Designing a nanobody against a Megasphaera sigma factor

The target is a sigma-70 family RNA polymerase sigma factor from Megasphaera, possibly a single domain of it.

Target sequence: MAVPLYPGGTPHFKEVRSMDTIRHYIREMQQGDMRNVGTLIEMFQPFMWKLTRQHRDILEQDEIQSICTIAVFEGAKEYDLASDVKAVYYFFSKMSNAVRREIRRTLLMRMQLRKGEQQEVQYFVCPVDDIAYAQLVYFIEEVIKDKTPMEKDIIRDYLHRSYTFRDLGKKYNITAKKASRIVHRLLEELRREWKK

Starting nanobody, numbered sequentially along the chain: EVQLVESGGGLVQAGGSLRLSCAASGFTVSNNVMTWYRQAPGKEREWVAAILPSGGTNYADSVKGRFTISRDNSKNTVYLQMNSLKPEDTAVYYCNVVIFDEDVNYDEYWGQGTQVTVSS

Co-folded model of the target and the binder:
Amino acid sequence: MAVPLYPGGTPHFKEVRSMDTIRHYIREMQQGDMRNVGTLIEMFQPFMWKLTRQHRDILEQDEIQSICTIAVFEGAKEYDLASDVKAVYYFFSKMSNAVRREIRRTLLMRMQLRKGEQQEVQYFVCPVDDIAYAQLVYFIEEVIKDKTPMEKDIIRDYLHRSYTFRDLGKKYNITAKKASRIVHRLLEELRREWKK
Amino acid sequence: EVQLVESGGGLVQAGGSLRLSCAASGFTVSNNVMTWYRQAPGKEREWVAAILPSGGTNYADSVKGRFTISRDNSKNTVYLQMNSLKPEDTAVYYCNVVIFDEDVNYDEYWGQGTQVTVSS
């Protein structure tokens, strides 16, 4: 069965269930032969590096590597070899979604103050698992929409780029103490709105 | 443009040897998993061997111990040394690469193939 070329993008026409190298490795793994697990993971290294570049401010390279490796291994066991979807796009989706879940988890943890200041919040168990990354980003932006441009940039840098209060002080020409007050006030607003 | 050109096939007596070459252009061989496949008439394409960026290698059970995959990075070329050839090794041999580009396209490329015929 053949699928013609499409004008949107550059998909190469192939028979939908045609043999390819990635499907070969998946078939081996589903039959219990693990000799090429490392081969499959190395084929996806360029995509893992792309995800690392996109999200380095939130997750470390080793974290992204680990998340993606697990996603590839689990995806190889789950992938339906009769599927119309090319295996490579299935794995891109699995890896991207796993990374986004961890980003969401990390951002929620950063919205909870330092350990000594977070007595009533279980910072990563319940809310992280249920919320898509895009929904979390939307929530943060809605809560801060009426803040000054500087306040918005300060909280964005704190949450998305791992800036310390000293870093924020240098960037925005304010004291680290003032940066801390701004961030903690905005975090309290975020937590209050989250519980509604 | 990505291209793979196989060469070195031919007719050989059982027990003989051949060395196949895959000259690559448009990408760097050492940065990618390079694979040999083969296809006998009327049969499905069969995975034969792979060489990884790390230099690691993997072989199908049917060729393990007889075939050796290697590469020469200065020539951007992959080799398949085939020893102790058997009539069942008769096939068209294809070089293969799967490449990820920067725009999230992920394509698989094949050479035109080189015929290996092993006579008894």

The complex structures and the binding outcomes drawn from them are all computed, not measured.

Q: Does changing the binder's Phe100 to Leu weaken or strengthen its association with the target?

A: It is predicted to strengthen it. In CDR3, Phe100 rests against the target's Pro46, Phe47 and Phe92, whereas leucine reaches Phe44 and Val88. The binder's Glu102 now meets target Pro46 and Lys50, and its Asp103 forms a salt bridge with Lys50. A smaller hydrophobic side chain may let the loop settle better. This design becomes the running best.

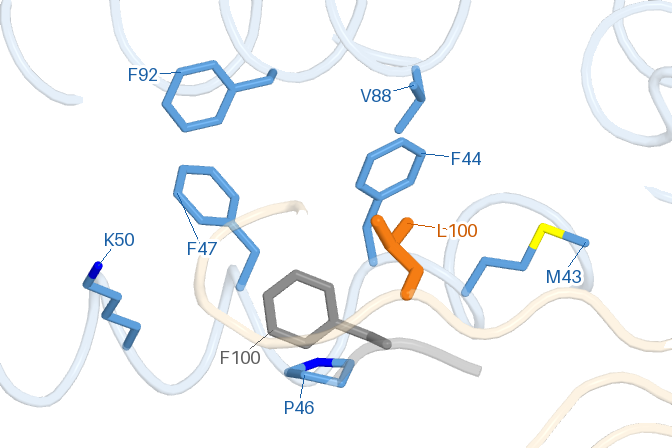
Phe100 to Leu, with the old side chain gray, the new one orange and target residues, including Phe44, Phe47 and Val88, blue. Each close-up shows one of several predicted models, with close polar atoms joined by dashes; a bond that most other predictions lack is treated as absent in the text.

Q: Is Glu108 to Phe an upgrade over the running best?

A: No, it's a large predicted downgrade, with no reliable binding pose. Although close to the target's like-charged Asp20, this CDR3 glutamate hydrogen-bonds to Thr21, including its backbone. Phenylalanine's ring cannot make those bonds, which probably outweighs removing the repulsion. Glu108 stays.

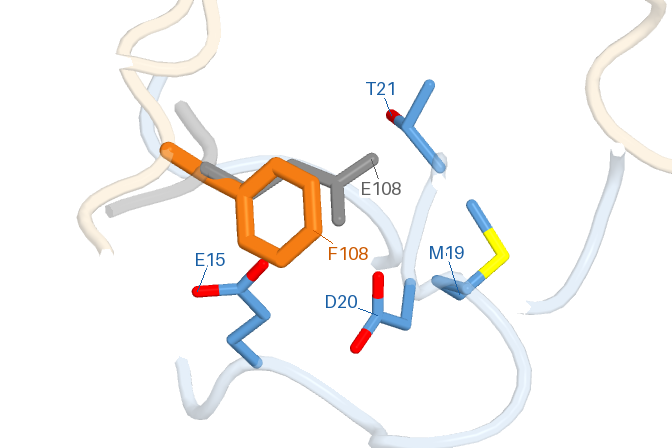
Glu108 to Phe near target Met19, Asp20 and Thr21.

Q: Is binding gained or reduced with Val104 to Gly?

A: Gained, in the prediction. In CDR3, valine lies against the target's Phe47, Tyr89 and Phe92, while glycine only grazes that area. The binder shifts, losing contacts with target Met19 and Asp20. These losses don't explain the gain, though glycine's flexibility may relieve strain in the loop. Gly104 joins Leu100 in the running best.

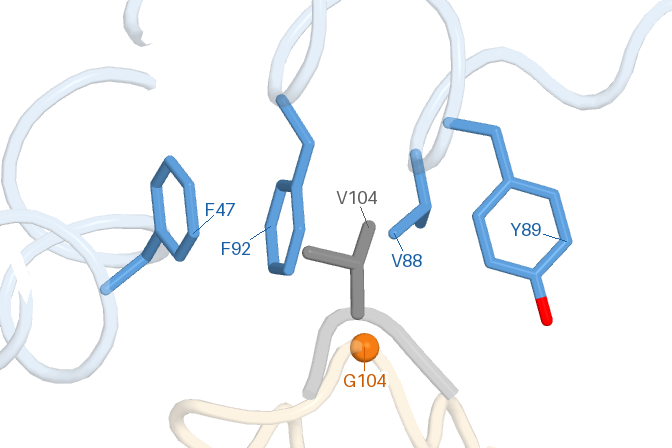
Val104 to Gly beside target Phe47, Val88, Tyr89 and Phe92.

Q: Does Tyr106 to Trp weaken or strengthen the association?

A: The model says it weakens it. Tryptophan keeps this CDR3 position's contacts with target Ile22 and Val88 and adds Asp20. However, the binder moves, and its Glu108 no longer nestles against target Thr21. The larger ring may fit poorly with the loop in this form, and the mutation is dropped.

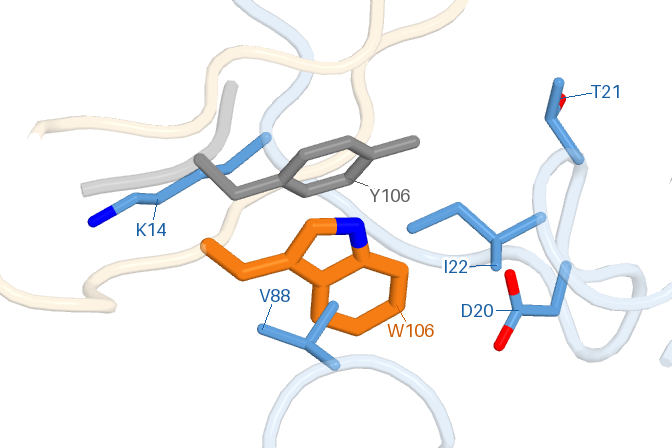
Tyr106 to Trp near target Asp20, Ile22 and Val88.

Q: Are Val33 to Arg, Leu52 to Tyr and Gly104 to Leu together an upgrade?

A: No, they are a steep computed downgrade, leaving no dependable pose. Val33 in CDR1 normally covers the target's Thr39 and Met43, and Leu52 in CDR2 covers Thr39 and Glu42, while Gly104 makes little contact. All three replacements add bulk, so crowding is plausible, but no single one can be blamed. None is kept.

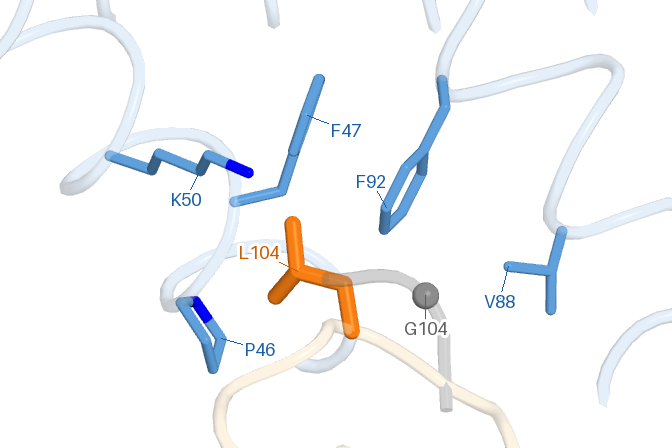
Gly104 to Leu near target Phe47, Val88 and Phe92, with the variant laid onto the earlier design's pose.

Q: Is binding gained or reduced with Asn58 to Phe?

A: Sharply reduced, by prediction, and the binder cannot be placed with confidence. This CDR2 asparagine hydrogen-bonds to the target's Asn36 and Thr39. A bulky nonpolar ring probably fits badly in that polar spot, and Asn58 stays.

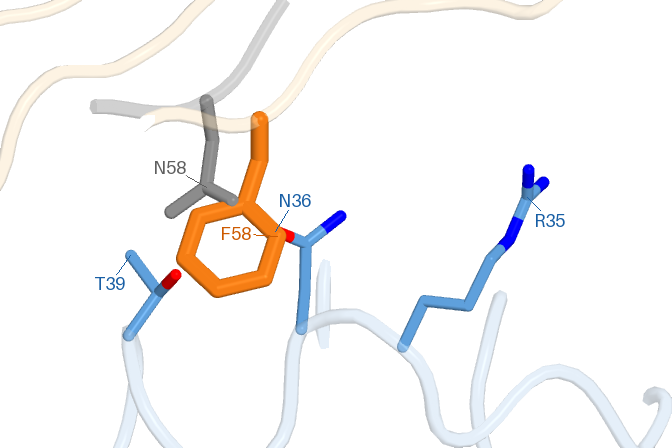
Asn58 to Phe beside target Arg35, Asn36 and Thr39.

Q: Does Ala50 to Leu weaken or strengthen the association?

A: It is expected to weaken it greatly, with no convincing pose. Ala50 in CDR2 just brushes the target's Tyr25. Light contact need not mean spare room, and leucine may wedge the surfaces apart. Alanine is retained.

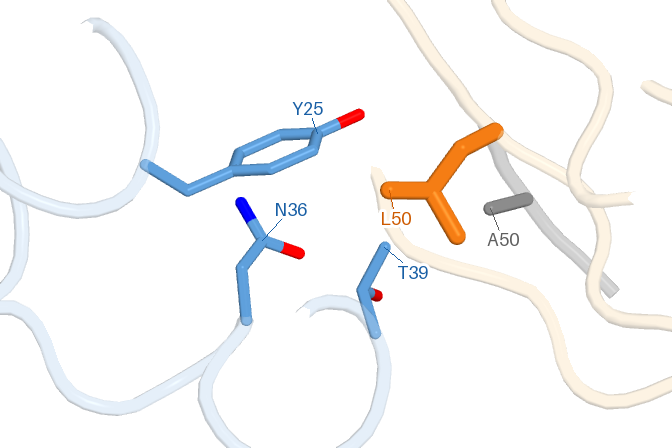
Ala50 to Leu near target Tyr25, Asn36 and Thr39.

Q: Is combining Leu100 to Ile, Gly104 to Arg and Tyr106 to Trp an upgrade?

A: Yes, it's a predicted upgrade. Ile100 keeps the target's Phe44 and Phe92 and trades Val88 for Met43. Arg104 lies along target Phe47 and Phe92 and hydrogen-bonds to Ser96, despite the like charge of nearby Arg100. Trp106 leaves target Ile22 to sit against Lys86, Val88 and Tyr89, hydrogen-bonding to the last. The binder's Glu108 loses some packing on target Thr21.

Trp106 alone was unfavorable, so its value may depend on its neighbors, but the credit cannot be divided. All three mutations enter the running best.

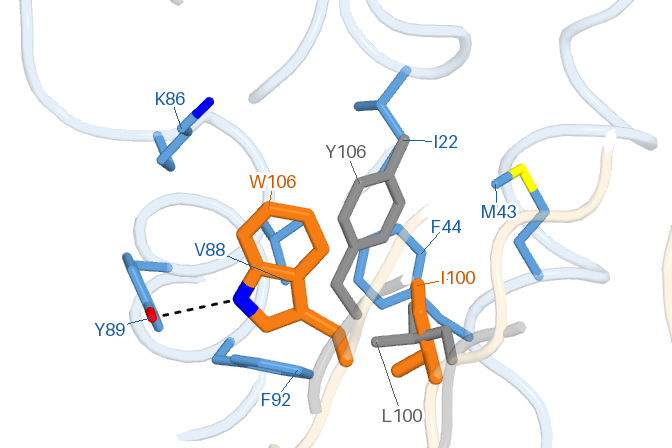
Tyr106 to Trp and Leu100 to Ile among target Met43, Phe44, Lys86, Val88, Tyr89 and Phe92.

Q: Is binding gained or reduced with Pro53 to Leu?

A: Neither; predicted binding is about the same. In CDR2, proline touches the target's Glu42. Leucine keeps that contact, reaches Gln45 and frees a backbone NH to hydrogen-bond with Glu42. These additions bring no clear benefit, so Pro53 stays.

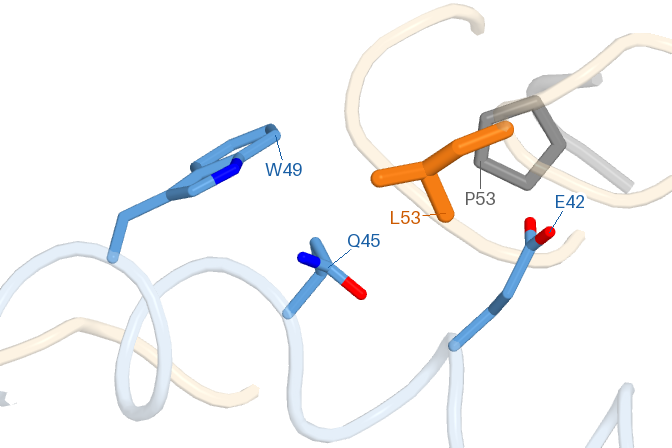
Pro53 to Leu near target Glu42, Gln45 and Trp49.

Q: Does Asn58 to Ser weaken or strengthen the association?

A: It does neither appreciably in the model. Serine still hydrogen-bonds to the target's Asn36, but loses the packing there and the bond to Thr39. Those contacts seem dispensable, and the running best is unchanged.

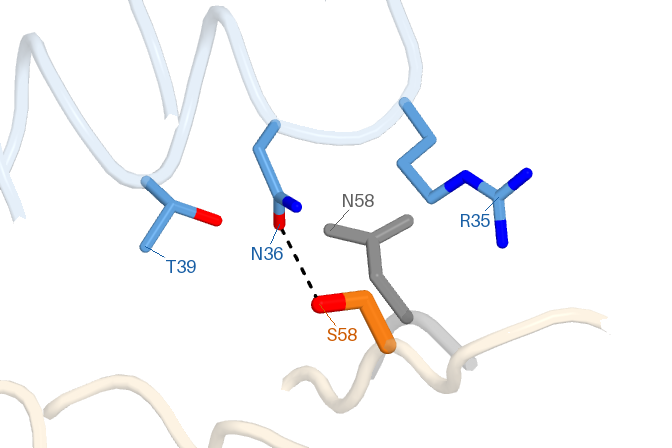
Asn58 to Ser beside target Arg35, Asn36 and Thr39.

Q: Is Ser54 to Tyr an upgrade over the running best?

A: No, it's a major downgrade in predicted binding. Both side chains only skim the target's Glu42 from CDR2, but with tyrosine the binder repositions and its Asn58 stops packing against target Asn36. The contacts don't account for so large a drop. Ser54 stays.

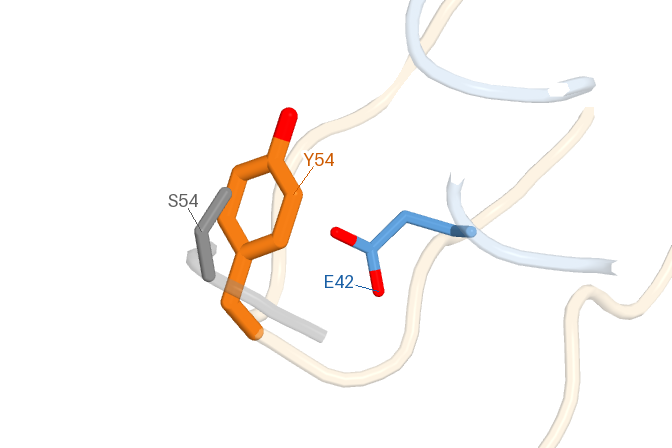
Ser54 to Tyr near target Glu42.

Q: Is binding gained or reduced with Ile100 to Tyr?

A: Greatly reduced, as modelled. Tyrosine keeps the target's Phe92 but leaves Met43 and Phe44 for Pro46, which the original phenylalanine also touched. The pose changes, breaking the salt bridge from binder Asp103 to target Lys50 and the hydrogen bond from binder Arg104 to target Ser96. Aromatic rings here appear unable to sit where leucine and isoleucine do. Ile100 is kept.

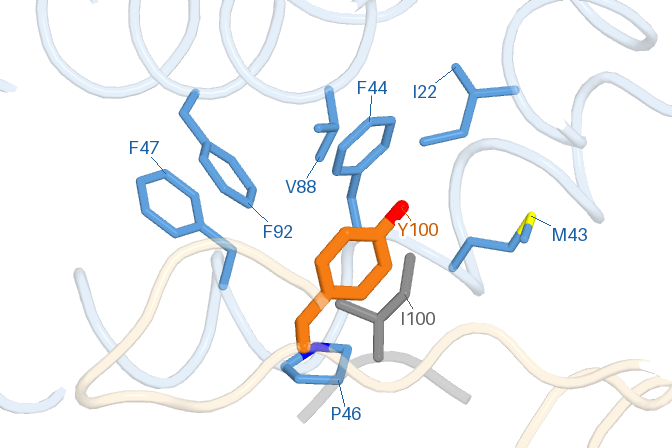
Ile100 to Tyr among target Met43, Phe44, Pro46 and Phe92.

Q: Does Pro53 to Gly weaken or strengthen the association?

A: Neither, as far as the prediction can tell. Glycine exchanges proline's packing on target Glu42 for a backbone hydrogen bond to it. Together with the leucine result, this suggests the side chain matters little. Proline remains.

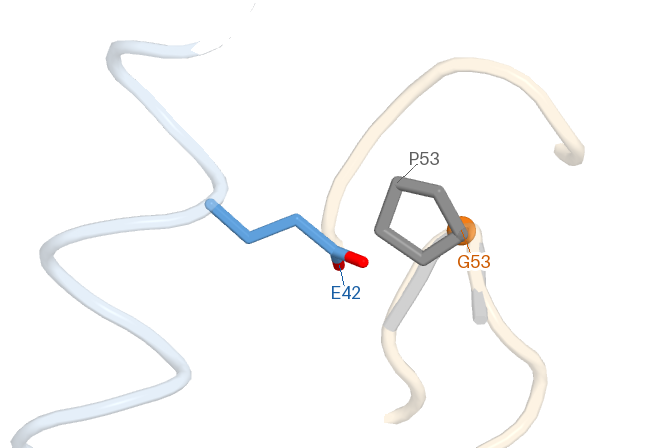
Pro53 to Gly beside target Glu42.

Q: Is Asn58 to Glu an upgrade over the running best?

A: No, it's a sideways move in computed binding. Glutamate gives up the hydrogen bonds to target Asn36 and Thr39 and leans on Arg35 without forming a salt bridge. Phenylalanine's poor showing therefore probably reflects its bulk or nonpolar character more than lost bonds. Asn58 is retained.

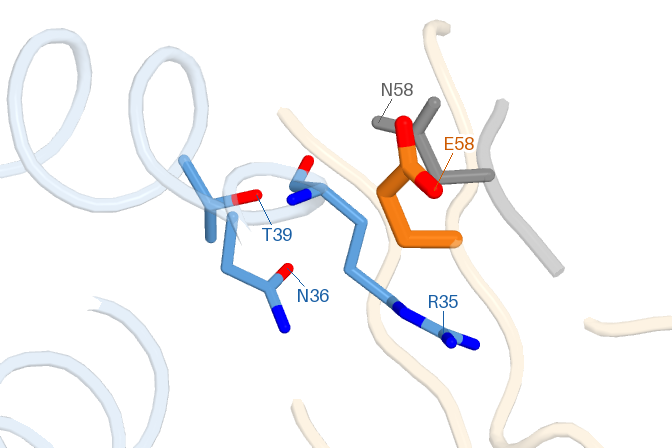
Asn58 to Glu beside target Arg35, Asn36 and Thr39.

Q: Is binding gained or reduced with Trp106 to Gln?

A: Predicted binding is much reduced. Tryptophan spreads over the target's Lys86, Val88 and Tyr89, whereas glutamine holds no consistent contact. This patch seems to need a broad aromatic surface, and Trp106 stays.

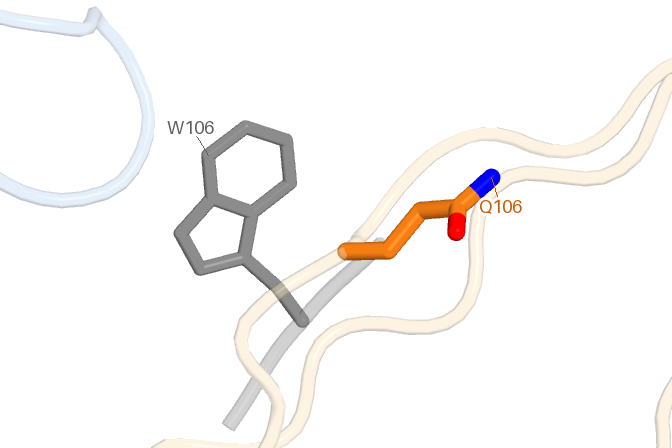
Trp106 to Gln, with the old binder laid onto the new pose and no target residue near enough to draw.

The best design overall carries Phe100 to Ile, Val104 to Arg and Tyr106 to Trp, all in CDR3. It is predicted to bind far better than the starting nanobody, with a confidently modelled interface.

Final sequence: EVQLVESGGGLVQAGGSLRLSCAASGFTVSNNVMTWYRQAPGKEREWVAAILPSGGTNYADSVKGRFTISRDNSKNTVYLQMNSLKPEDTAVYYCNVVIIDEDRNWDEYWGQGTQVTVSS

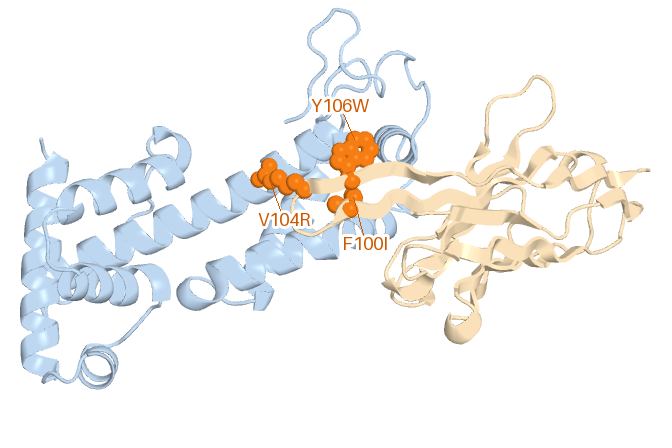
The whole final complex, with the target pale blue, the binder pale orange and side chains that differ from the start as orange spheres.

Against this target, the predictions favor a CDR3 fitted to the hydrophobic helical surface around Met43, Phe44, Phe47, Val88, Tyr89 and Phe92. Binder position 100 does best with a branched aliphatic side chain, and 106 with an aromatic one, tryptophan being favored in the company of Ile100 and Arg104. At 104, glycine outperforms valine, and arginine works within that same combination. The binder's acidic Glu102 and Asp103 pair with target Arg53 and Lys50, though neither is varied.

The predictions also favor keeping binder Glu108 hydrogen-bonded to target Thr21, alongside binder Tyr37 and Asn96. The framework's Trp47 and Asp61, likewise untested, hold target Tyr25 and Arg35. In CDR2, position 53 tolerates proline, leucine or glycine, and 58 accepts asparagine, serine or glutamate. The changes to avoid are added bulk at 50 or 54, aromatic rings at 58, 100 or 108, glutamine at 106, and enlarging 33, 52 and 104 all at once.